# Side-chain swaps in a nanobody against a Rieske subunit

The target was the Rieske iron-sulfur subunit of the cytochrome bc1 complex from Actinomycetes, and the binder was a 118-residue nanobody. The site consisted mostly of loops, bordered by short stretches of helix and strand. All structures and binding effects were evaluated computationally, and none was measured.

Target sequence: MNARRRTVLSAGAAALVTGCGSSGGGGGGESSPPASGGAELTRTSEIPVGGGTIFEDRKVVVTQPAAGEFKAFSAVCTHAGCIVSSVAEGTIDCACHGSRFSVEDGAVEQGPATRPLPAERITVEGGSIRLA

Starting nanobody, numbered sequentially rather than by an antibody scheme: QVQLQESGGGLVQAGGSLRLSCAASGSITSDNFMGWYRQAPGKEREFVAAIDWDGVTFYADSVKGRFTISRDNAKNTVYLQMNSLKPEDTAVYYCAVTDVARPGLTYWGQGTQVTVSS

A model of the two together, with the target as the first chain:
């Protein structure tokens, strides 16, 4: 899965864009980048509670360990450098050799990895999650 | 400081319904998640359902299709409609409110008991 902002593509396109009779944004600025830290990585609605979403092209995993609480970590497994493969049941799992990391803090919960996933800085604003 | 007041718990027969409510008061930003967690005796607290400020809902697999979360933003109140209740739904249910802009800041209710008799 990529870091595209695919929120509201089905429902929101009609409601928000046409809410005031406004049509089409200005020329090349329809998907304006966030003002702080960088481009929008994803939206809060795209991250499962108790789980997370892996953004392979950005090498980041974003987790929501509790409803409304968002965290991010490097998606590069600290054992052998594989990209982590899934987020399930409270852990971020690497399929290469079976390492598992906590969705809460990236700590190793099962080896062979011995070091946690590094935290990535994010900002959450108005439903937008951006890398710092 | 945010105060949460829960209501609607009680005893109900299997197959029955209950509706929990939780009113939040105090200083909360508009960008918040409201939700419910539960803890059965001898078990870890588990997520039940949450709803964000735009009405996007999240459910644990164990309650999907039976429970419905909703909120009234004008009253800062979250509701959990629990249908088709089973004895395994017996737990203390906790309301939670999380301010999205302040990571790790969650306010908890005192809990309300739900008991589902067979």
């Amino acid at each position: 899965m990529n870091a595209r902002r695919r929120t509201v593509l089905s429902a929101g396109a009609a409601a928000l864009v046409t809410g005031c009779g406004s049509s089409g944004g200005g020329g090349g600025g329809e998907s304006s980048p966030p003002a702080s830290g960088g481009a929008e990585l994803t939206r809060t609605s795209e991250i499962p509670v108790g789980g997370g979403t892996i953004f392979e092209d950005r090498k980041v995993v974003v987790t929501q360990p509790a409803a409304g609480e968002f965290k991010a970590f490097s998606a590069v497994c600290t054992h052998a450098g594989c990209i982590v493969s899934s987020v399930a049941e409270g852990t971020i799992d690497c399929a290469c050799h079976g390492s598992r990391f906590s969705v809460e803090d990236g700590a190793v919960e099962q080896g062979p990895a011995t070091r946690p996933l590094p935290a990535e800085r994010i900002t959450v604003e108005g439903g937008s999650i951006r890398l710092a | 400081q945010v105060q949460l007041q829960e209501s609607g718990g009680g005893l109900v027969q299997a197959g029955g319904s209950l509706r929990l409510s939780c009113a939040a008061s105090g200083s909360i930003t508009s960008d918040n998640f409201m939700g419910w967690y539960r803890q059965a005796p001898g078990k870890e607290r588990e997520f039940v359902a949450a709803i964000d400020w735009d009405g996007v809902t999240f459910y644990a697999d164990s309650v999907k299709g039976r429970f419905t979360i909703s909120r009234d933003n004008a009253k800062n109140t979250v509701y959990l409609q629990m249908n088709s209740l089973k004895p395994e739904d017996t737990a203390v249910y906790y309301c939670a409110v999380t301010d999205v802009a302040r990571p790790g800041l969650t306010y908890w209710g005192q809990g309300t008991q739900v008991t589902v008799s067979s």

Initially, the binder's Phe33, Thr98 and Val100 lay against the target loop spanning Ala67 to Phe70, with Val100 also reaching target Val124. Binder Tyr37 and Thr98 hydrogen-bonded to the backbone of target Ala67. Nearby, binder Phe47 and Phe58 covered target Val49, Val56 met target Ser45, and Trp53 rested on target Gly127.

Each mutant was built from and compared with the incumbent, the best design up to that point.

## The Val49 patch and the Ala67 loop

Swapping in glycine for Ala50 and histidine for Phe58 left the nanobody a far weaker predicted binder. In CDR2, Ala50 had grazed target Ala67 and Phe58 had covered target Val49. The mutant could not be placed reliably, but a more polar ring may have suited that valine poorly.

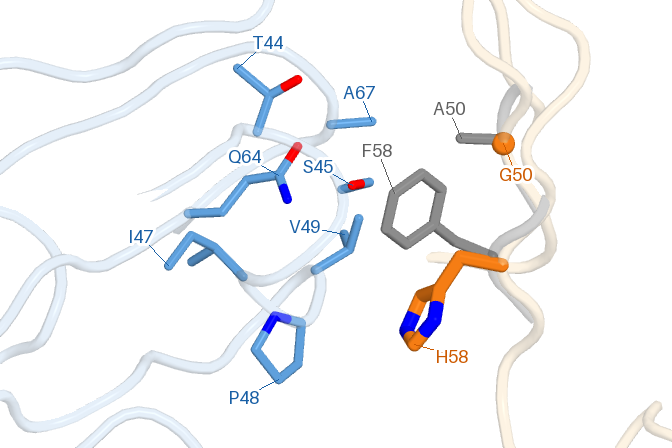
Histidine in place of Phe58 and glycine in place of Ala50, overlaid on the incumbent's pose near target Val49 and Ala67, with old side chains gray, new ones orange and target residues blue. Dashes in these pictures mark polar contacts in a single prediction; the description keeps to bonds found in a majority of the models.

With proline in place of Phe33, threonine in place of Val100 and phenylalanine in place of Gly104, the binder ended up binding far worse in the model. Phe33 in CDR1 and Val100 in CDR3 had shared target Gly68 and Phe70, while Gly104 had skimmed target Glu69. No dependable pose emerged, perhaps because both partners of that nonpolar surface changed at once.

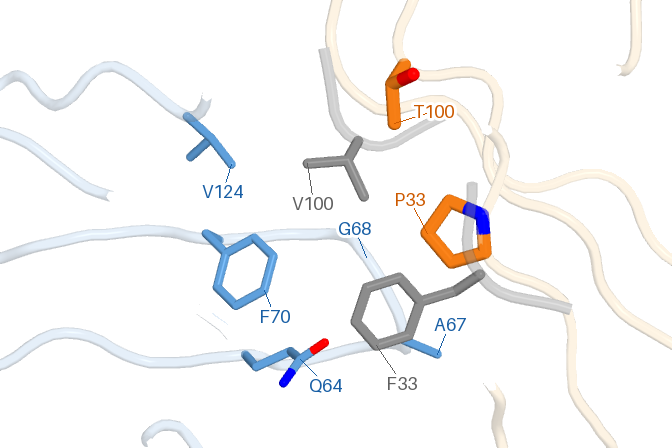
Proline in place of Phe33 and threonine in place of Val100, near target Ala67, Gly68, Phe70 and Val124.

The verdict on threonine in place of Phe33 and tyrosine in place of Phe58 was a large loss in expected affinity. Each swap brought a hydroxyl to a nonpolar contact, at target Phe70 and Val49 respectively. That may have been costly, although the pose was too uncertain to tell.

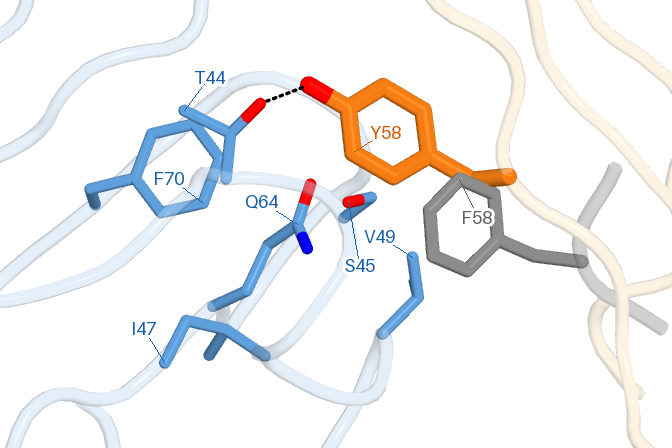
Tyrosine in place of Phe58, near target Ile47, Val49 and Gln64.

Introducing serine in place of Thr29, aspartate in place of Thr98 and arginine in place of Val100 made a much weaker predicted binder, with no settled pose. Thr29 had made no lasting contact. The other swaps put charges against an uncharged part of the target, and aspartate would normally be unable to donate a hydrogen bond to the Ala67 backbone as threonine could.

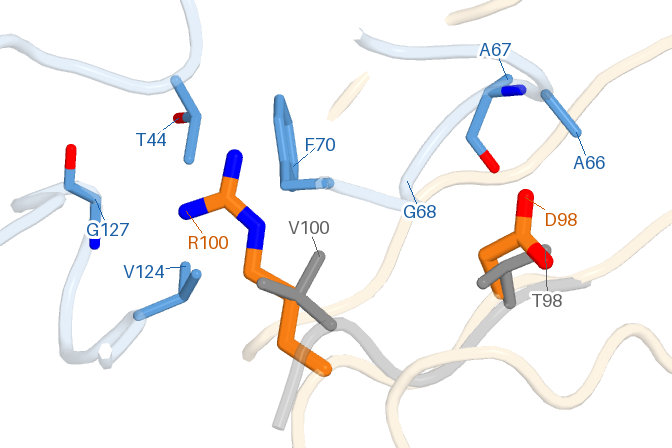
Arginine in place of Val100 and aspartate in place of Thr98, overlaid on the incumbent's pose near target Ala67, Gly68 and Phe70.

As for isoleucine in place of Val56, tryptophan in place of Phe58 and proline in place of Thr98, modelled binding ended up far worse. Ile56 still met target Ser45. In a shifted pose, Trp58 spread over target Thr44, Ser45, Pro48 and Val49 and hydrogen-bonded to the Ile47 backbone. However, Pro98 only brushed target Ala67, and binder Val100 left target Phe70 and Val124. The damage in CDR3, including the hydrogen bond lost with Thr98, plausibly outweighed the added contacts.

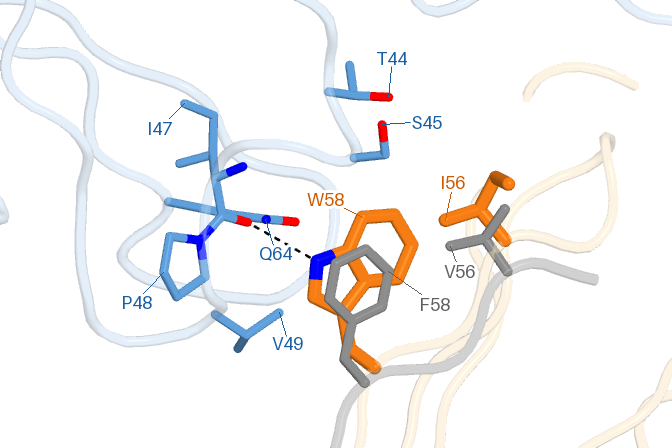
Tryptophan in place of Phe58 and isoleucine in place of Val56, near target Ser45, Ile47, Pro48 and Val49.

For isoleucine in place of Phe33, serine in place of Ala50 and tryptophan in place of Phe58, the prediction was a large drop in affinity. The first two positions had faced target Ala67, and the third Val49. Without a trustworthy pose, the contacts could not explain the result.

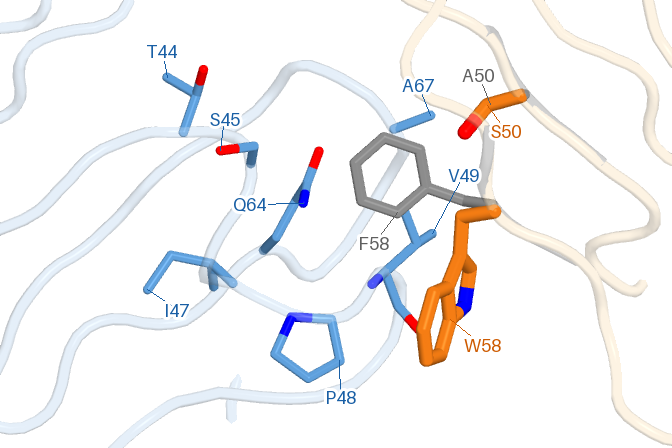
Tryptophan in place of Phe58 and serine in place of Ala50, overlaid on the incumbent's pose near target Val49 and Ala67.

## CDR1 and CDR2 beside the Gly126 turn

Threonine in place of Asp31, isoleucine in place of Phe33 and lysine in place of Trp53 left the nanobody a far weaker binder in the model. Asp31 had lightly touched target Gly126, and the rings of Phe33 and Trp53 had lain on target Gly68 and Gly127. Flat rings can sit close against glycine backbone, so losing both may have mattered, but no pose was firm enough to check.

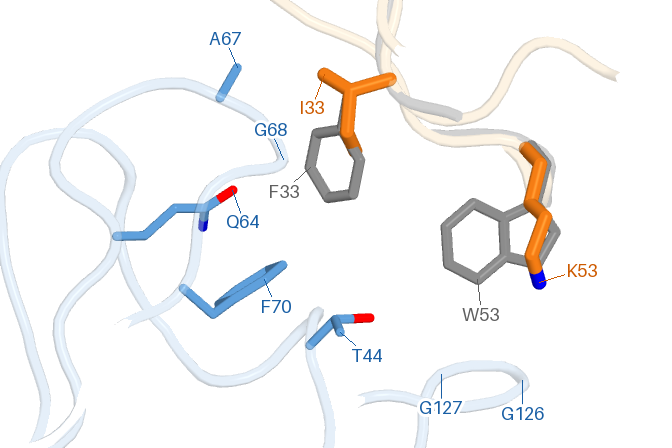
Isoleucine in place of Phe33 and lysine in place of Trp53, overlaid on the incumbent's pose near target Gly68, Phe70 and Gly127.

## CDR2 and CDR3 across the Thr44 and Phe70 surfaces

With tryptophan in place of Phe58 and tyrosine in place of Asp99, the binder ended up with better predicted binding, and this mutant became the incumbent. Where Phe58 had covered only target Val49, the larger indole also reached Thr44, Ser45 and Pro48. It hydrogen-bonded to the target's Ile47 backbone too, presumably through the ring NH that phenylalanine lacks.

Tyr99 just touched target Gly68, whereas Asp99 had made no steady contact. As the pose shifted, the binder's Gly104 backbone bonded to target Glu69, and Val100 lost target Phe70. Trp58 seemed the likelier source of the gain, although it was never tested alone.

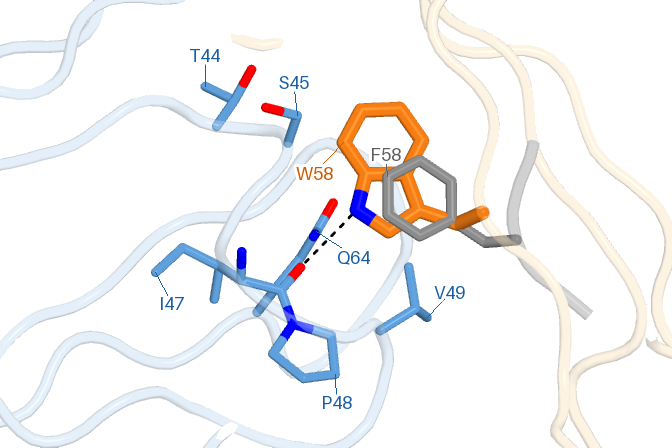
Tryptophan in place of Phe58, near target Thr44, Ser45, Ile47, Pro48 and Val49.

The verdict on serine in place of Thr29, glycine in place of Asp54 and proline in place of Val100 was a gain in expected affinity, and all three swaps were carried forward. Positions 29 and 54 made no steady contact before or after. Val100 had been left touching only target Val124, whereas Pro100 also engaged Gly68 and Phe70. Its compact nonpolar ring may have filled this patch well enough to offset the loss of the Gly104 hydrogen bond.

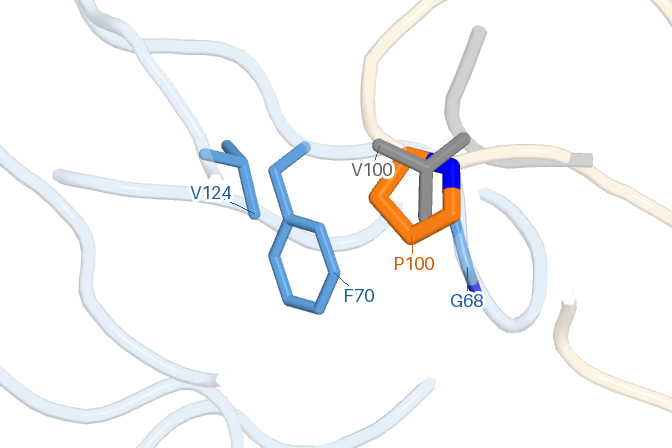
Proline in place of Val100, near target Gly68, Phe70 and Val124.

Swapping in valine for Phe33, glutamate for Asp52 and tyrosine for Pro100 produced a stronger predicted binder, which became the incumbent. Val33 kept target Ala67 and Gly68 but gave up Phe70, while Tyr100 held Gly68, Phe70 and Val124. The smaller residue may have made room for the larger one. Glu52, one carbon longer than aspartate, turned a glancing contact with target Thr44 into a hydrogen bond.

Elsewhere, binder Asp31 settled against target Glu125 and bonded to the Gly126 backbone, and Trp58 exchanged target Ser45 for Gln64. No single swap could be credited.

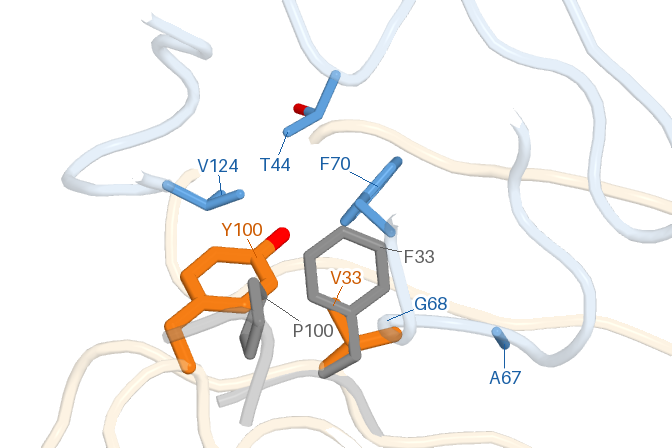
Tyrosine in place of Pro100 and valine in place of Phe33, with the old binder overlaid on the new pose near target Ala67, Gly68, Phe70 and Val124.

As for tyrosine in place of Trp58, aspartate in place of Thr98 and arginine in place of Tyr100, computed binding ended up far worse, with no credible pose. The swaps probably endangered the hydrogen bonds to the target's Ile47 and Ala67 backbones while bringing a charge to Phe70 and Val124.

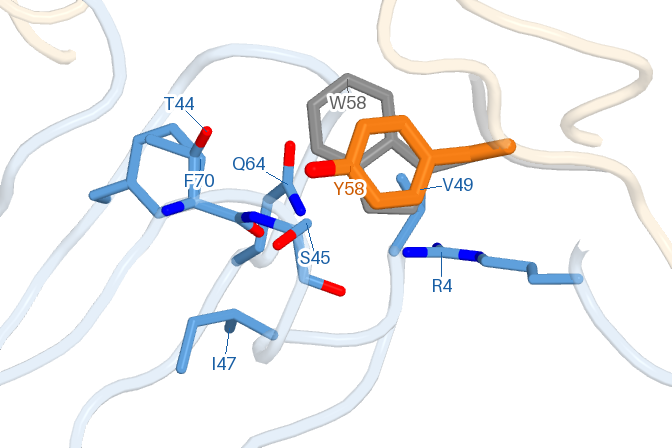
Tyrosine in place of Trp58, overlaid on the incumbent's pose near target Thr44, Ile47, Val49 and Gln64.

For leucine in place of Glu52, tyrosine in place of Trp58 and leucine in place of Tyr100, the prediction was a steep loss of affinity. The pose was unresolved, but a leucine side chain could not have kept the bond from Glu52 to target Thr44. The other swaps reduced the bulk facing target Val49 and Phe70.

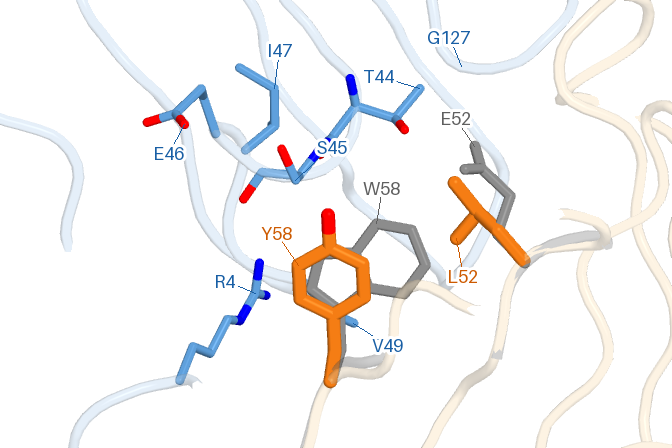
Tyrosine in place of Trp58 and leucine in place of Glu52, overlaid on the incumbent's pose near target Thr44, Ile47 and Val49.

Isoleucine in place of Glu52, arginine in place of Trp58 and histidine in place of Gly104 left a much weaker predicted binder that could not be positioned reliably. Isoleucine offered no polar partner for target Thr44, and arginine was probably a poor cover for Val49. Gly104 had only skimmed target Glu69, so the effect of histidine was unclear.

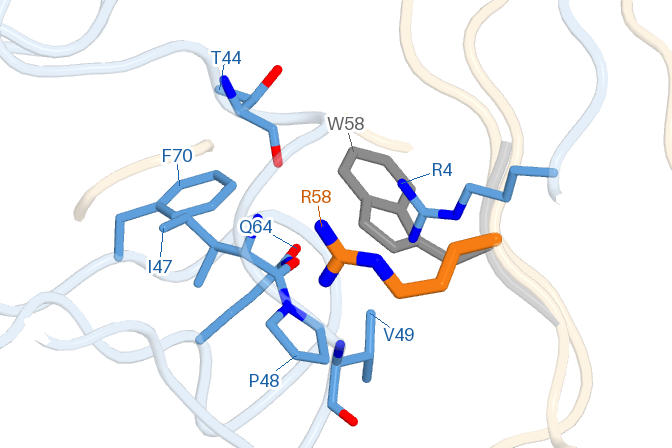
Arginine in place of Trp58, overlaid on the incumbent's pose near target Ile47, Val49 and Gln64.

With tyrosine in place of Trp58 and arginine in place of Tyr100, the binder ended up far worse in the model, again without a dependable pose. Thr98 was intact this time, so altering the large rings on target Val49 and Phe70 was enough to cause the predicted loss.

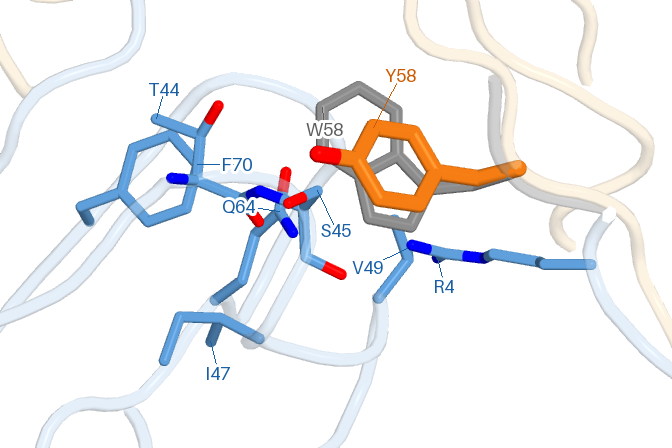
Tyrosine in place of Trp58, overlaid on the incumbent's pose near target Thr44, Ile47, Val49 and Phe70.

## The Val124 patch and its polar rim

The verdict on isoleucine in place of Asp31 and lysine in place of both Tyr100 and Gly104 was a large fall in expected affinity. Ile31 lost target Glu125 and Gly126, and Lys100 lost Gly68, Phe70 and Val124, consistent with a charged side chain avoiding a nonpolar patch. Binder Thr98 also left target Gly68. Lys104 merely brushed target Glu69, and a new hydrogen bond from binder Thr106 to that glutamate evidently did not compensate.

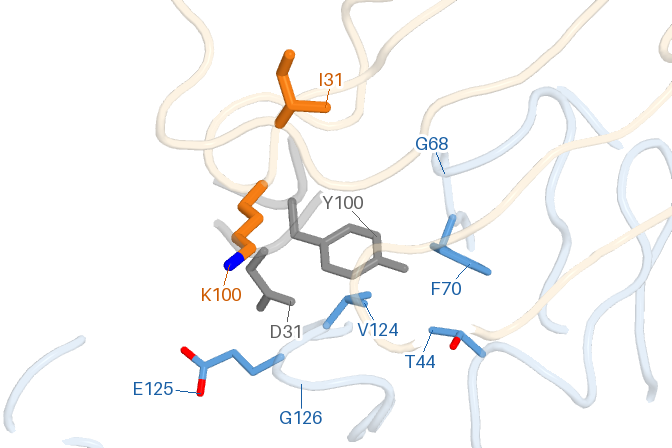
Lysine in place of Tyr100 and isoleucine in place of Asp31, near target Phe70, Val124, Glu125 and Gly126.

Swapping in aspartate for Val56 and phenylalanine for Tyr100 left the nanobody a far weaker predicted binder. Asp56 still met target Ser45, which Trp58 regained, and Phe100 kept the tyrosine's contacts and added target Thr44. However, binder Asp31 lost target Glu125 and Gly126, and Glu52 lost its bond to target Thr44. Either the new charge near Glu52 or the missing tyrosine hydroxyl could have unsettled these contacts.

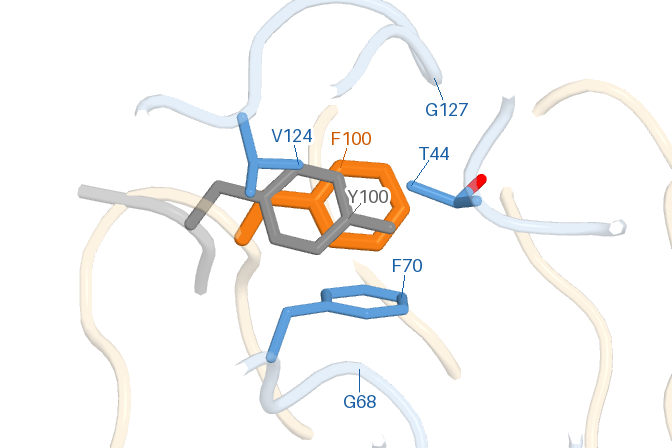
Phenylalanine in place of Tyr100, near target Thr44, Gly68, Phe70 and Val124.

## The complete interface

The best design overall was the mutant that introduced Val33, Glu52 and Tyr100 while retaining Ser29, Gly54, Trp58 and Tyr99. It was predicted to bind far better than the starting nanobody, and its interface was modelled with confidence.

Final sequence: QVQLQESGGGLVQAGGSLRLSCAASGSISSDNVMGWYRQAPGKEREFVAAIEWGGVTWYADSVKGRFTISRDNAKNTVYLQMNSLKPEDTAVYYCAVTYYARPGLTYWGQGTQVTVSS

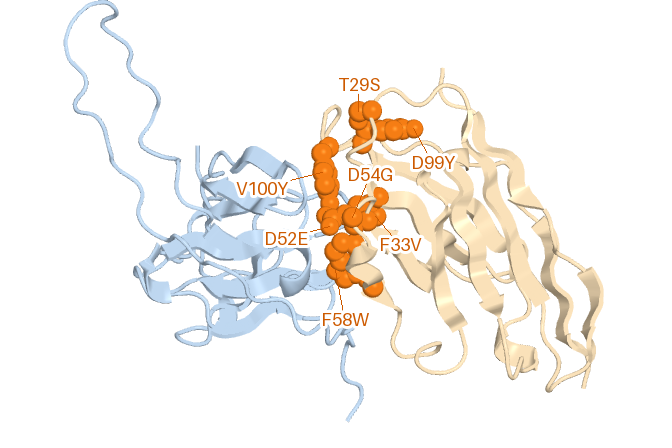
The final complex, with the target pale blue, the binder pale orange and side chains that differ from the start as orange spheres.

The predictions favored a binder that covered two nonpolar patches. Tryptophan at binder position 58 spanned target Val49 and bonded to the Ile47 backbone, with Phe47 alongside. Position 100 suited an uncharged side chain against target Gly68, Phe70 and Val124, best of all tyrosine in a design with valine at position 33.

Around these patches, the predictions favored hydrogen-bonding side chains: binder Tyr37 and Thr98 for the target's Ala67 backbone, Glu52 for Thr44, and Asp31 for the Gly126 backbone. They disfavored mutants with a positive charge at positions 58 or 100, histidine or tyrosine at 58, aspartate or proline at 98, aspartate at 56, or aliphatic residues at 31 or 52. Because every mutant combined several swaps, these preferences were inferred from combinations and may not hold for each swap alone.